The starting design was a 122-residue nanobody modelled against a DUF3343 domain-containing protein from Oscillospiraceae.

Target sequence: MWKRTEKCVVAFSTTFAAMAMEAACRAAGLPGRIIPLPRSISAGCGLCWAGPAESREAIEELVIKKHLDVDGIYAMIL

Starting nanobody: QVQLQESGGGSVQAGGSLTLSCAASGYTRGIVLTGWFRQAPGKENEGVAAIYIKTGRTTYADSVKGRFTISRDNAKDTVYLRMNSLKPEDTAIYYCASLVLNRARNVLRVYWGQGTQVTVSS

Predicted structure:
């Protein structure tokens, strides 16, 4: 169940990048899910990964480790 | 708005050493995290090491622990990867990458280097 708290939100350039993030996160056991792009974010893909704020550093490292084609990493209340 | 240039790659014999450099230019005071990943032919990308610029906290892949050391020189905006006890399986193109905070937009953006080849012969 999602509560309105600070989240780590990753926006992507393409749908393929969003699916790659989801696969990488699930393989690493990181919590979160794909959601529609929030209206406050402009990106090339209409999907985002949203996970707990506590996962921020793990997400940052995963982006580099897996060469993920992200458009940006945000902190926002969802 | 950040450019990254790798250097220091080359060919060495197994057991040898190399030091890679990742020199950053542009809006370097926004850099949060710099790391290395590598790509060997026919293999998926493998993260190697990363360092948080402000704190110096480091992480390493298990395959390189004890052999590789990541470090920073913040005065030069440069991150180094010292690679010791090199093995043929370390052969790859090594890329650096940085996450950079854009405070005005409250977003981290990723910037990639162009890669430098490391070849380790037996």
């Amino acid at each position: 169940m999602w509560k309105r708290t600070e989240k780590c939100v990753v926006a992507f350039s393409t749908t393929f990048a969003a699916m790659a993030m989801e696969a990488a996160c699930r393989a690493a056991g990181l919590p979160g899910r794909i959601i529609p792009l929030p209206r406050s974010i402009s990106a090339g893909c209409g999907l985002c990964w949203a996970g707990p704020a506590e996962s921020r550093e793990a997400i940052e490292e995963l982006v580099i480790k897996k060469h993920l084609d992200v458009d940006g990493i945000y902190a926002m209340i969802l | 708005q950040v450019q990254l240039q790798e250097s220091g790659g080359g060919s060495v014999q197994a057991g040898g050493s190399l030091t890679l450099s990742c020199a950053a230019s542009g809006y370097t005071r926004g850099i949060v995290l710099t790391g290395w990943f590598r790509q060997a032919p026919g293999k998926e990308n493998e993260g190697v090491a990363a360092i948080y610029i402000k704190t110096g906290r480091t992480t390493y892949a298990d395959s390189v622990k004890g052999r590789f050391t990541i470090s920073r020189d913040n005065a030069k905006d440069t991150v180094y990867l010292r690679m010791n006890s090199l093995k043929p399986e370390d052969t790859a193109i090594y890329y650096c990458a940085s996450l950079v905070l854009n405070r005005a937009r409250n977003v981290l953006r990723v910037y990639w280097g162009q890669g430098t080849q490391v070849t380790v012969s037996s």

Residues are numbered sequentially along each chain, not by an antibody scheme. The nanobody lay across a target helix bearing E57, E60, E61 and I64, which it met with all three CDRs. Its framework residues F37, N45 and W112 gathered around the target's loop residue H67, while CDR3 ran alongside the target strand from D71 to Y74. All structures and effects of substitutions described here were inferred by computation, not measured.

The first variant, L33T, replaced a CDR1 leucine that rested against the target's E60, E61 and I64. Incorporating it was predicted to reduce affinity sharply. No reliable pose emerged, which suggests that the shorter, more polar threonine could not cover I64 and the glutamate stems as leucine had.

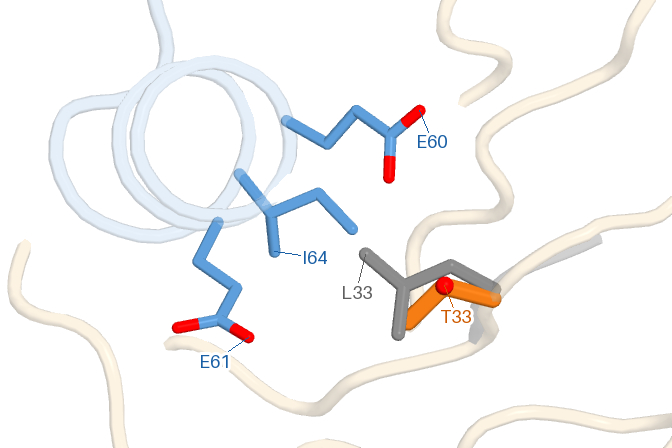
L33T laid onto the earlier pose near target E60, E61 and I64, with the old side chain gray, the new one orange and target residues blue. Only one of the repeated predictions is pictured each time, with dashes for its possible hydrogen bonds; the text counts only contacts that most of the models share.

A104E altered a CDR3 alanine that had no stable contact with the target. Binding-wise, the variant was essentially unchanged in the model. The glutamate found no partner either, and the alanine was retained.

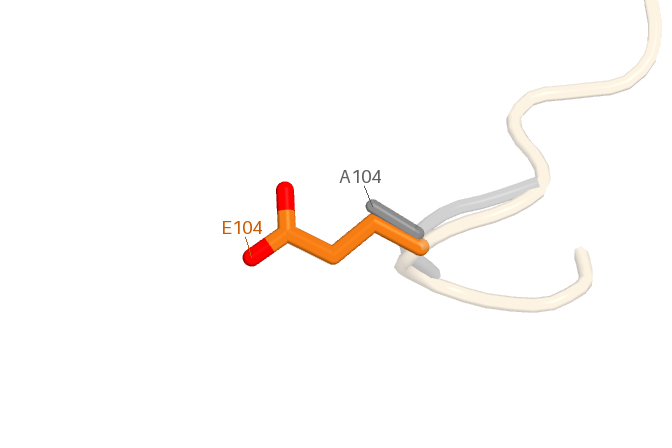
A104E, with no target residue near enough to draw.

L101Y/R105K changed two CDR3 residues: the leucine made no consistent contact, and the arginine only grazed the target's Y74. The pair was evaluated for its effect on binding, and the prediction was favorable, making this the best design so far. Y101 and K105 behaved much like their predecessors, so the contacts neither explained the gain nor assigned it to either substitution.

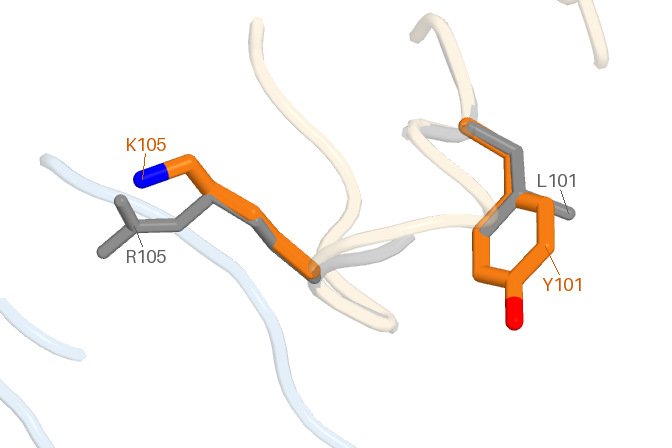
L101Y/R105K, with no target residue within drawing range.

N106W replaced a CDR3 asparagine that brushed the target's Y74 and A75. Introducing it was expected to weaken binding severely. The complex could not be placed with confidence; the bulky indole may have crowded the strand or distorted CDR3.

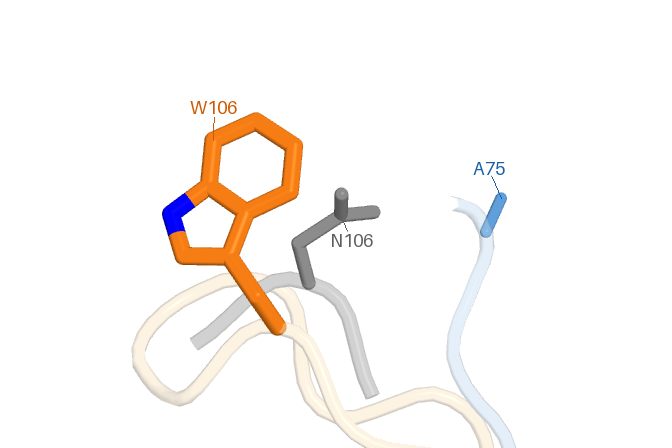
N106W laid onto the earlier pose beside target A75.

L33N returned to the CDR1 leucine over the target's E60, E61 and I64. Modelled binding was greatly impaired, and again no dependable pose was found. Asparagine is close to leucine in size, so the two results together pointed to a need for nonpolar surface here.

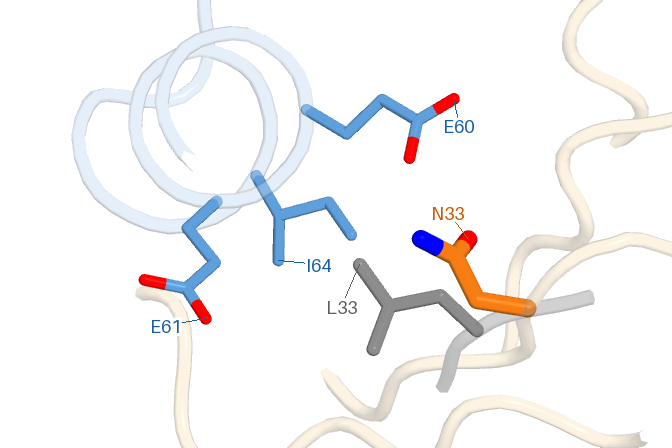
L33N with target E60, E61 and I64.

R57E/T59R altered CDR2, where the nanobody's R57 formed salt bridges with the target's E57 and E61, and T59 lightly touched E61. The computed verdict was strongly unfavorable, with no trustworthy pose. Placing a carboxylate opposite two glutamates was the likely cause, although the substitutions were not tested separately.

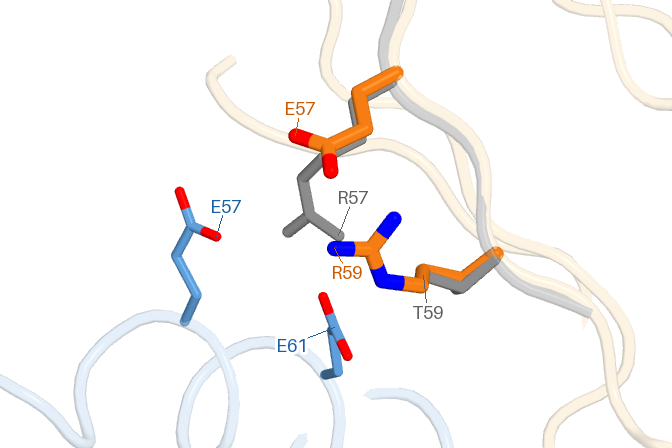
R57E/T59R laid onto the earlier pose near target E57 and E61.

N106I revisited the asparagine at the edge of the target's Y74 and A75. Incorporating it was predicted to reduce affinity steeply, and the pose became uncertain. Isoleucine is much smaller than tryptophan, so its branching or hydrophobicity may have mattered more than its bulk.

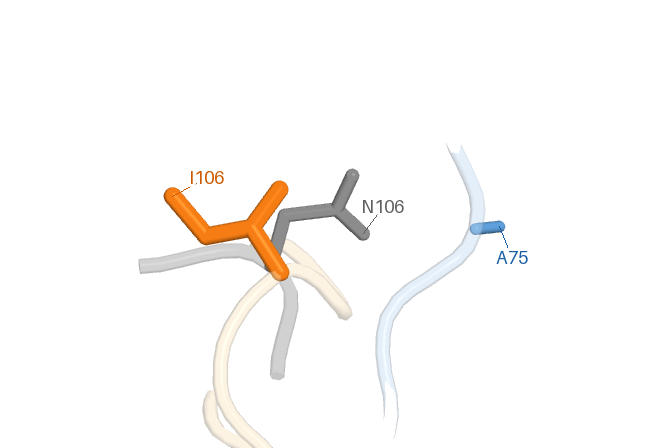
N106I laid onto the earlier pose beside target A75.

Y52R replaced a CDR2 tyrosine that, in the best design so far, leaned on the target's E57 and hydrogen-bonded to E60. Predicted binding improved, and the substitution was carried forward. The arginine kept the contact with E57, added a hydrogen bond to its backbone, and formed salt bridges with E60 and E61. A long, cationic side chain evidently suited this cluster of acids.

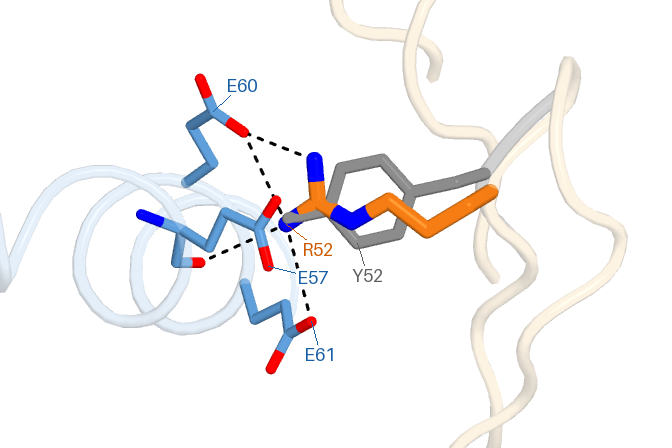
Y52R with target E57, E60 and E61.

L108Y changed a CDR3 leucine that nestled against the target's E60 and I73 and shared a backbone hydrogen bond with I73. Its computed effect on binding was unfavorable. The tyrosine kept both interactions with I73 and hydrogen-bonded to the target's R56, but left E60. The nanobody's L33 and A97 also lost contact with I64, and V110 with V63, suggesting that the ring pried the nanobody away from the helix.

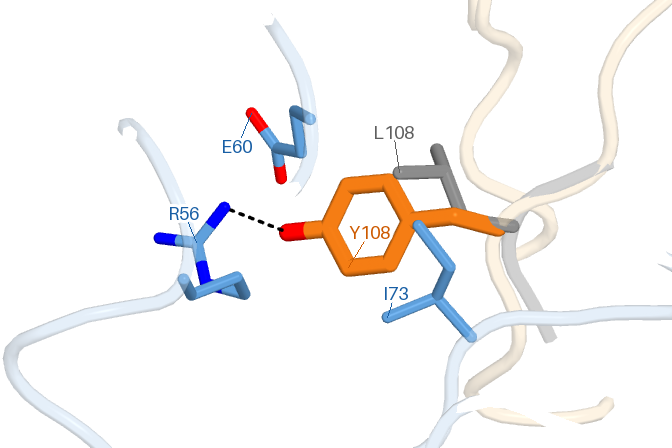
L108Y with target R56, E60 and I73.

N102D/L108F replaced the same leucine together with a CDR3 asparagine that had no lasting target contact. Incorporating the pair was expected to lower affinity. D102 remained unengaged, while F108 lay against the target's R56 and I73 and preserved the backbone bond. The nanobody's V110 again lost V63. The resemblance to L108Y implicated the ring, though a contribution from D102 could not be excluded.

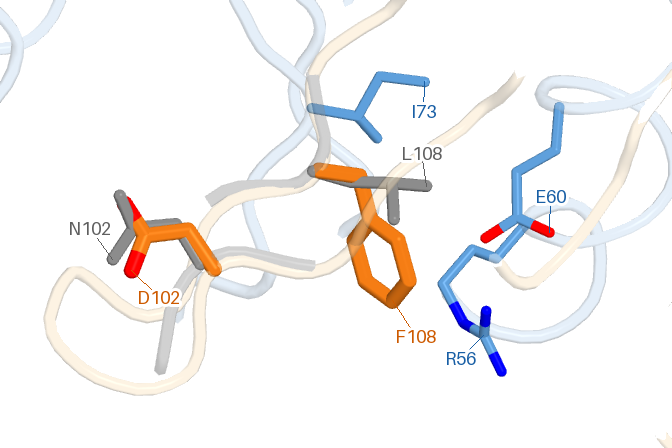
N102D/L108F with target R56, E60 and I73.

N106A shortened the asparagine that skimmed the target's Y74 and A75. Binding-wise, the modelled variant was about the same, and it was not adopted. The alanine still grazed Y74. The amide thus seemed dispensable, so the earlier losses here probably arose from what tryptophan and isoleucine introduced.

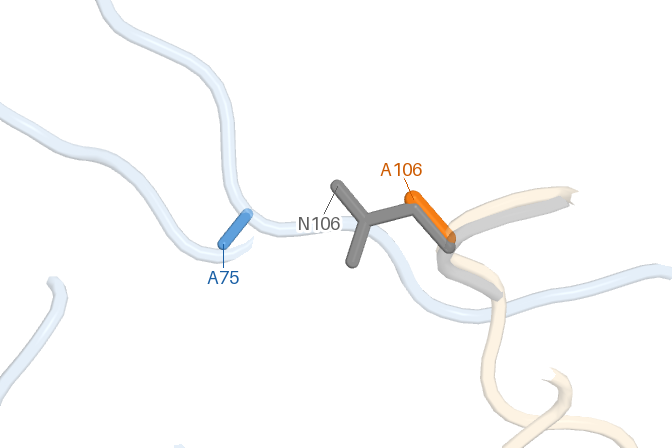
N106A beside target A75.

V110P replaced a CDR3 valine in contact with the target's V63. The prediction was favorable, and the variant became the best design so far. The proline settled against the target's V70, while the nanobody's W112 took up V63. This extended nonpolar coverage, and the proline may also have steadied the end of CDR3.

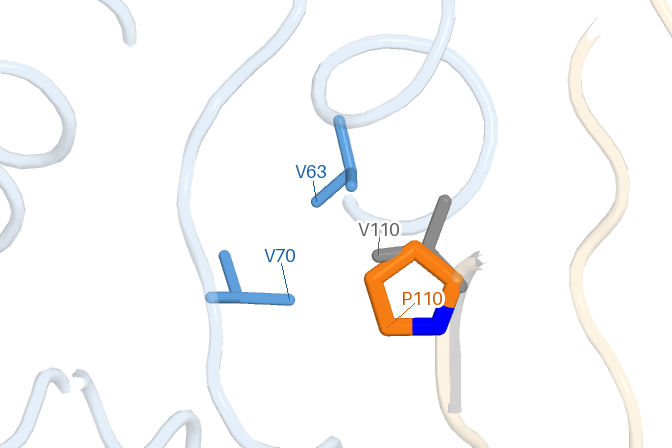
V110P with target V63 and V70.

V32N/N106H changed two peripheral residues, a CDR1 valine just reaching the target's E60 and the asparagine just reaching Y74. Together they were predicted to leave affinity much as it was, and neither was kept. N32 still only brushed E60, and H106 grazed I73 and Y74. Position 106 could therefore accept a polar ring, at least in this pairing, and its slight contacts did not explain its selectivity.

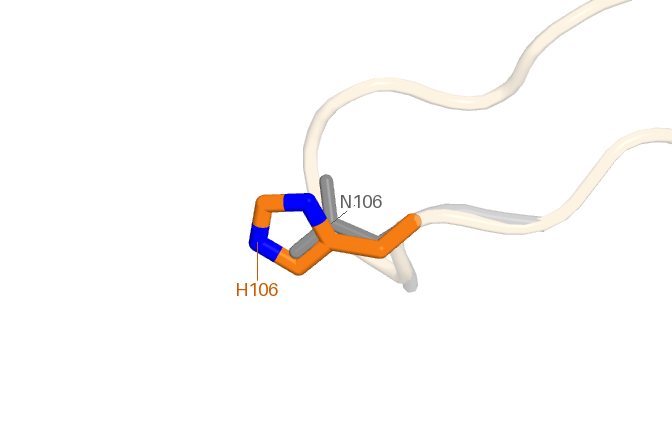
N106H, with no target residue close enough to show.

R52H/R109Y replaced two nanobody arginines: R52 engaged the target's E57, E60 and E61, and R109 hydrogen-bonded to the backbone of D71. Computed binding was severely impaired. H52 touched E57 and hydrogen-bonded to E61, but the salt bridges were gone, and Y109 lay against D71 and G72 without the hydrogen bond. The nanobody's L99 and V107 gained contact with I73, while W112 lost V63. Removing two positive charges from an acidic site probably outweighed the new packing, though the cost could not be apportioned.

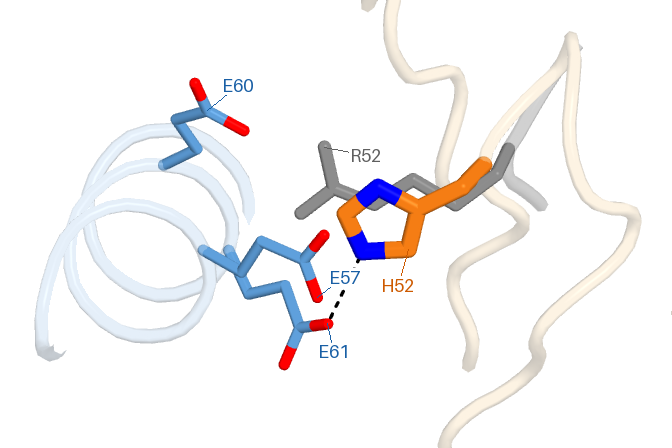
R52H with target E57, E60 and E61.

P110F replaced the proline resting on the target's V70. The call on predicted binding was unfavorable. The phenylalanine reached the target's E60, V63 and I64, but the nanobody's A97 and L99 lost I64, L108 lost E60, and R52 came near the like-charged target R56. The ring apparently made its contacts by displacing its neighbors.

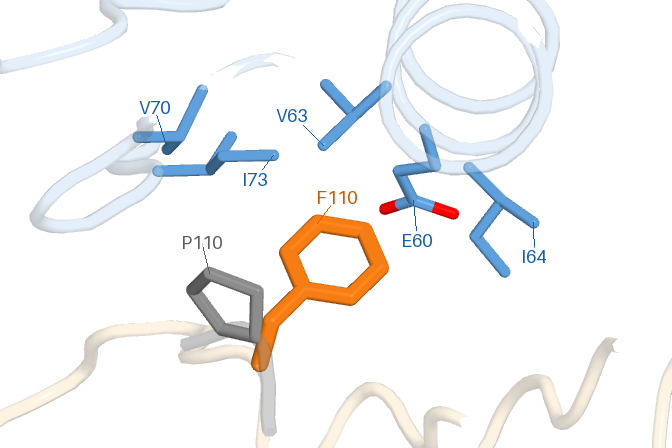
P110F with target E60, V63, I64, V70 and I73.

L108A trimmed the leucine lying against the target's E60 and I73. Incorporating it was predicted to leave affinity about unchanged, and the leucine stayed. The alanine gave up the side-chain packing but kept the backbone bond to I73. Meanwhile the nanobody's L99 reached I73, P110 reached V63 and F37 reached K65, which may have compensated. The position seemed to tolerate less bulk more readily than more.

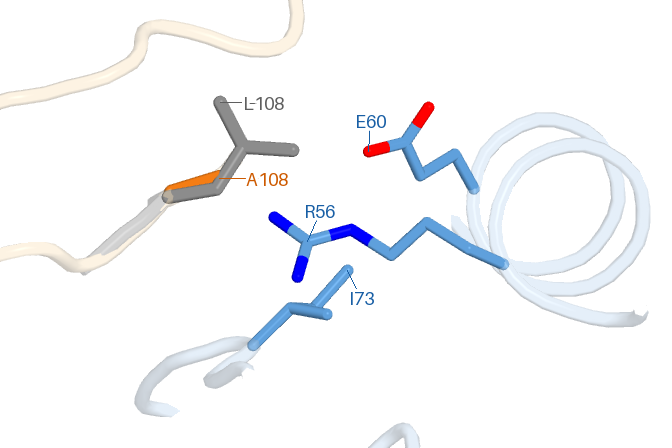
L108A with target R56, E60 and I73.

The best design overall carried Y52R/L101Y/R105K/V110P. It had a confidently modelled interface and was predicted to bind far better than the starting nanobody.

Final nanobody: QVQLQESGGGSVQAGGSLTLSCAASGYTRGIVLTGWFRQAPGKENEGVAAIRIKTGRTTYADSVKGRFTISRDNAKDTVYLRMNSLKPEDTAIYYCASLVYNRAKNVLRPYWGQGTQVTVSS

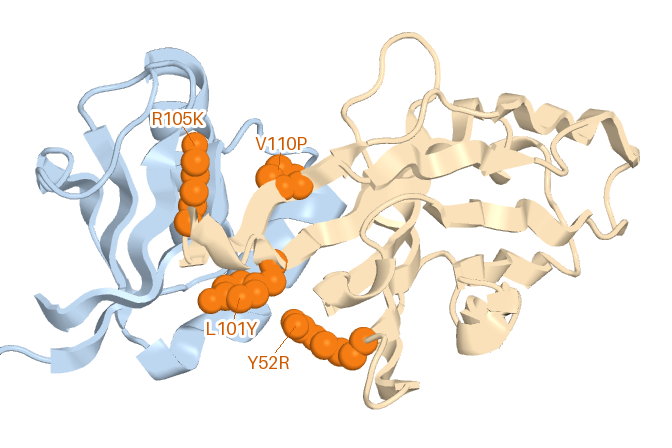
The final complex, with the target pale blue, the nanobody pale orange and side chains that differ from the start as orange spheres.

The predictions favored a binder that met the target's acidic E57, E60 and E61 with arginines at positions 52 and 57, and covered the adjoining I64 with nonpolar side chains, notably leucine at 33, supported by A97, L99 and W112. Along the strand, they favored leucine or alanine at 108, with its backbone bonded to the target's I73, and the best design kept R109 bonded to D71. Proline was preferred at 110, against the target's V70, while the framework's F37, N45 and W112 held H67. Y101 and K105 helped as a pair without an evident contact. The predictions disfavored small polar residues at 33, combinations that removed the CDR2 arginines, aromatic rings at 108 or 110, and tryptophan or isoleucine at 106.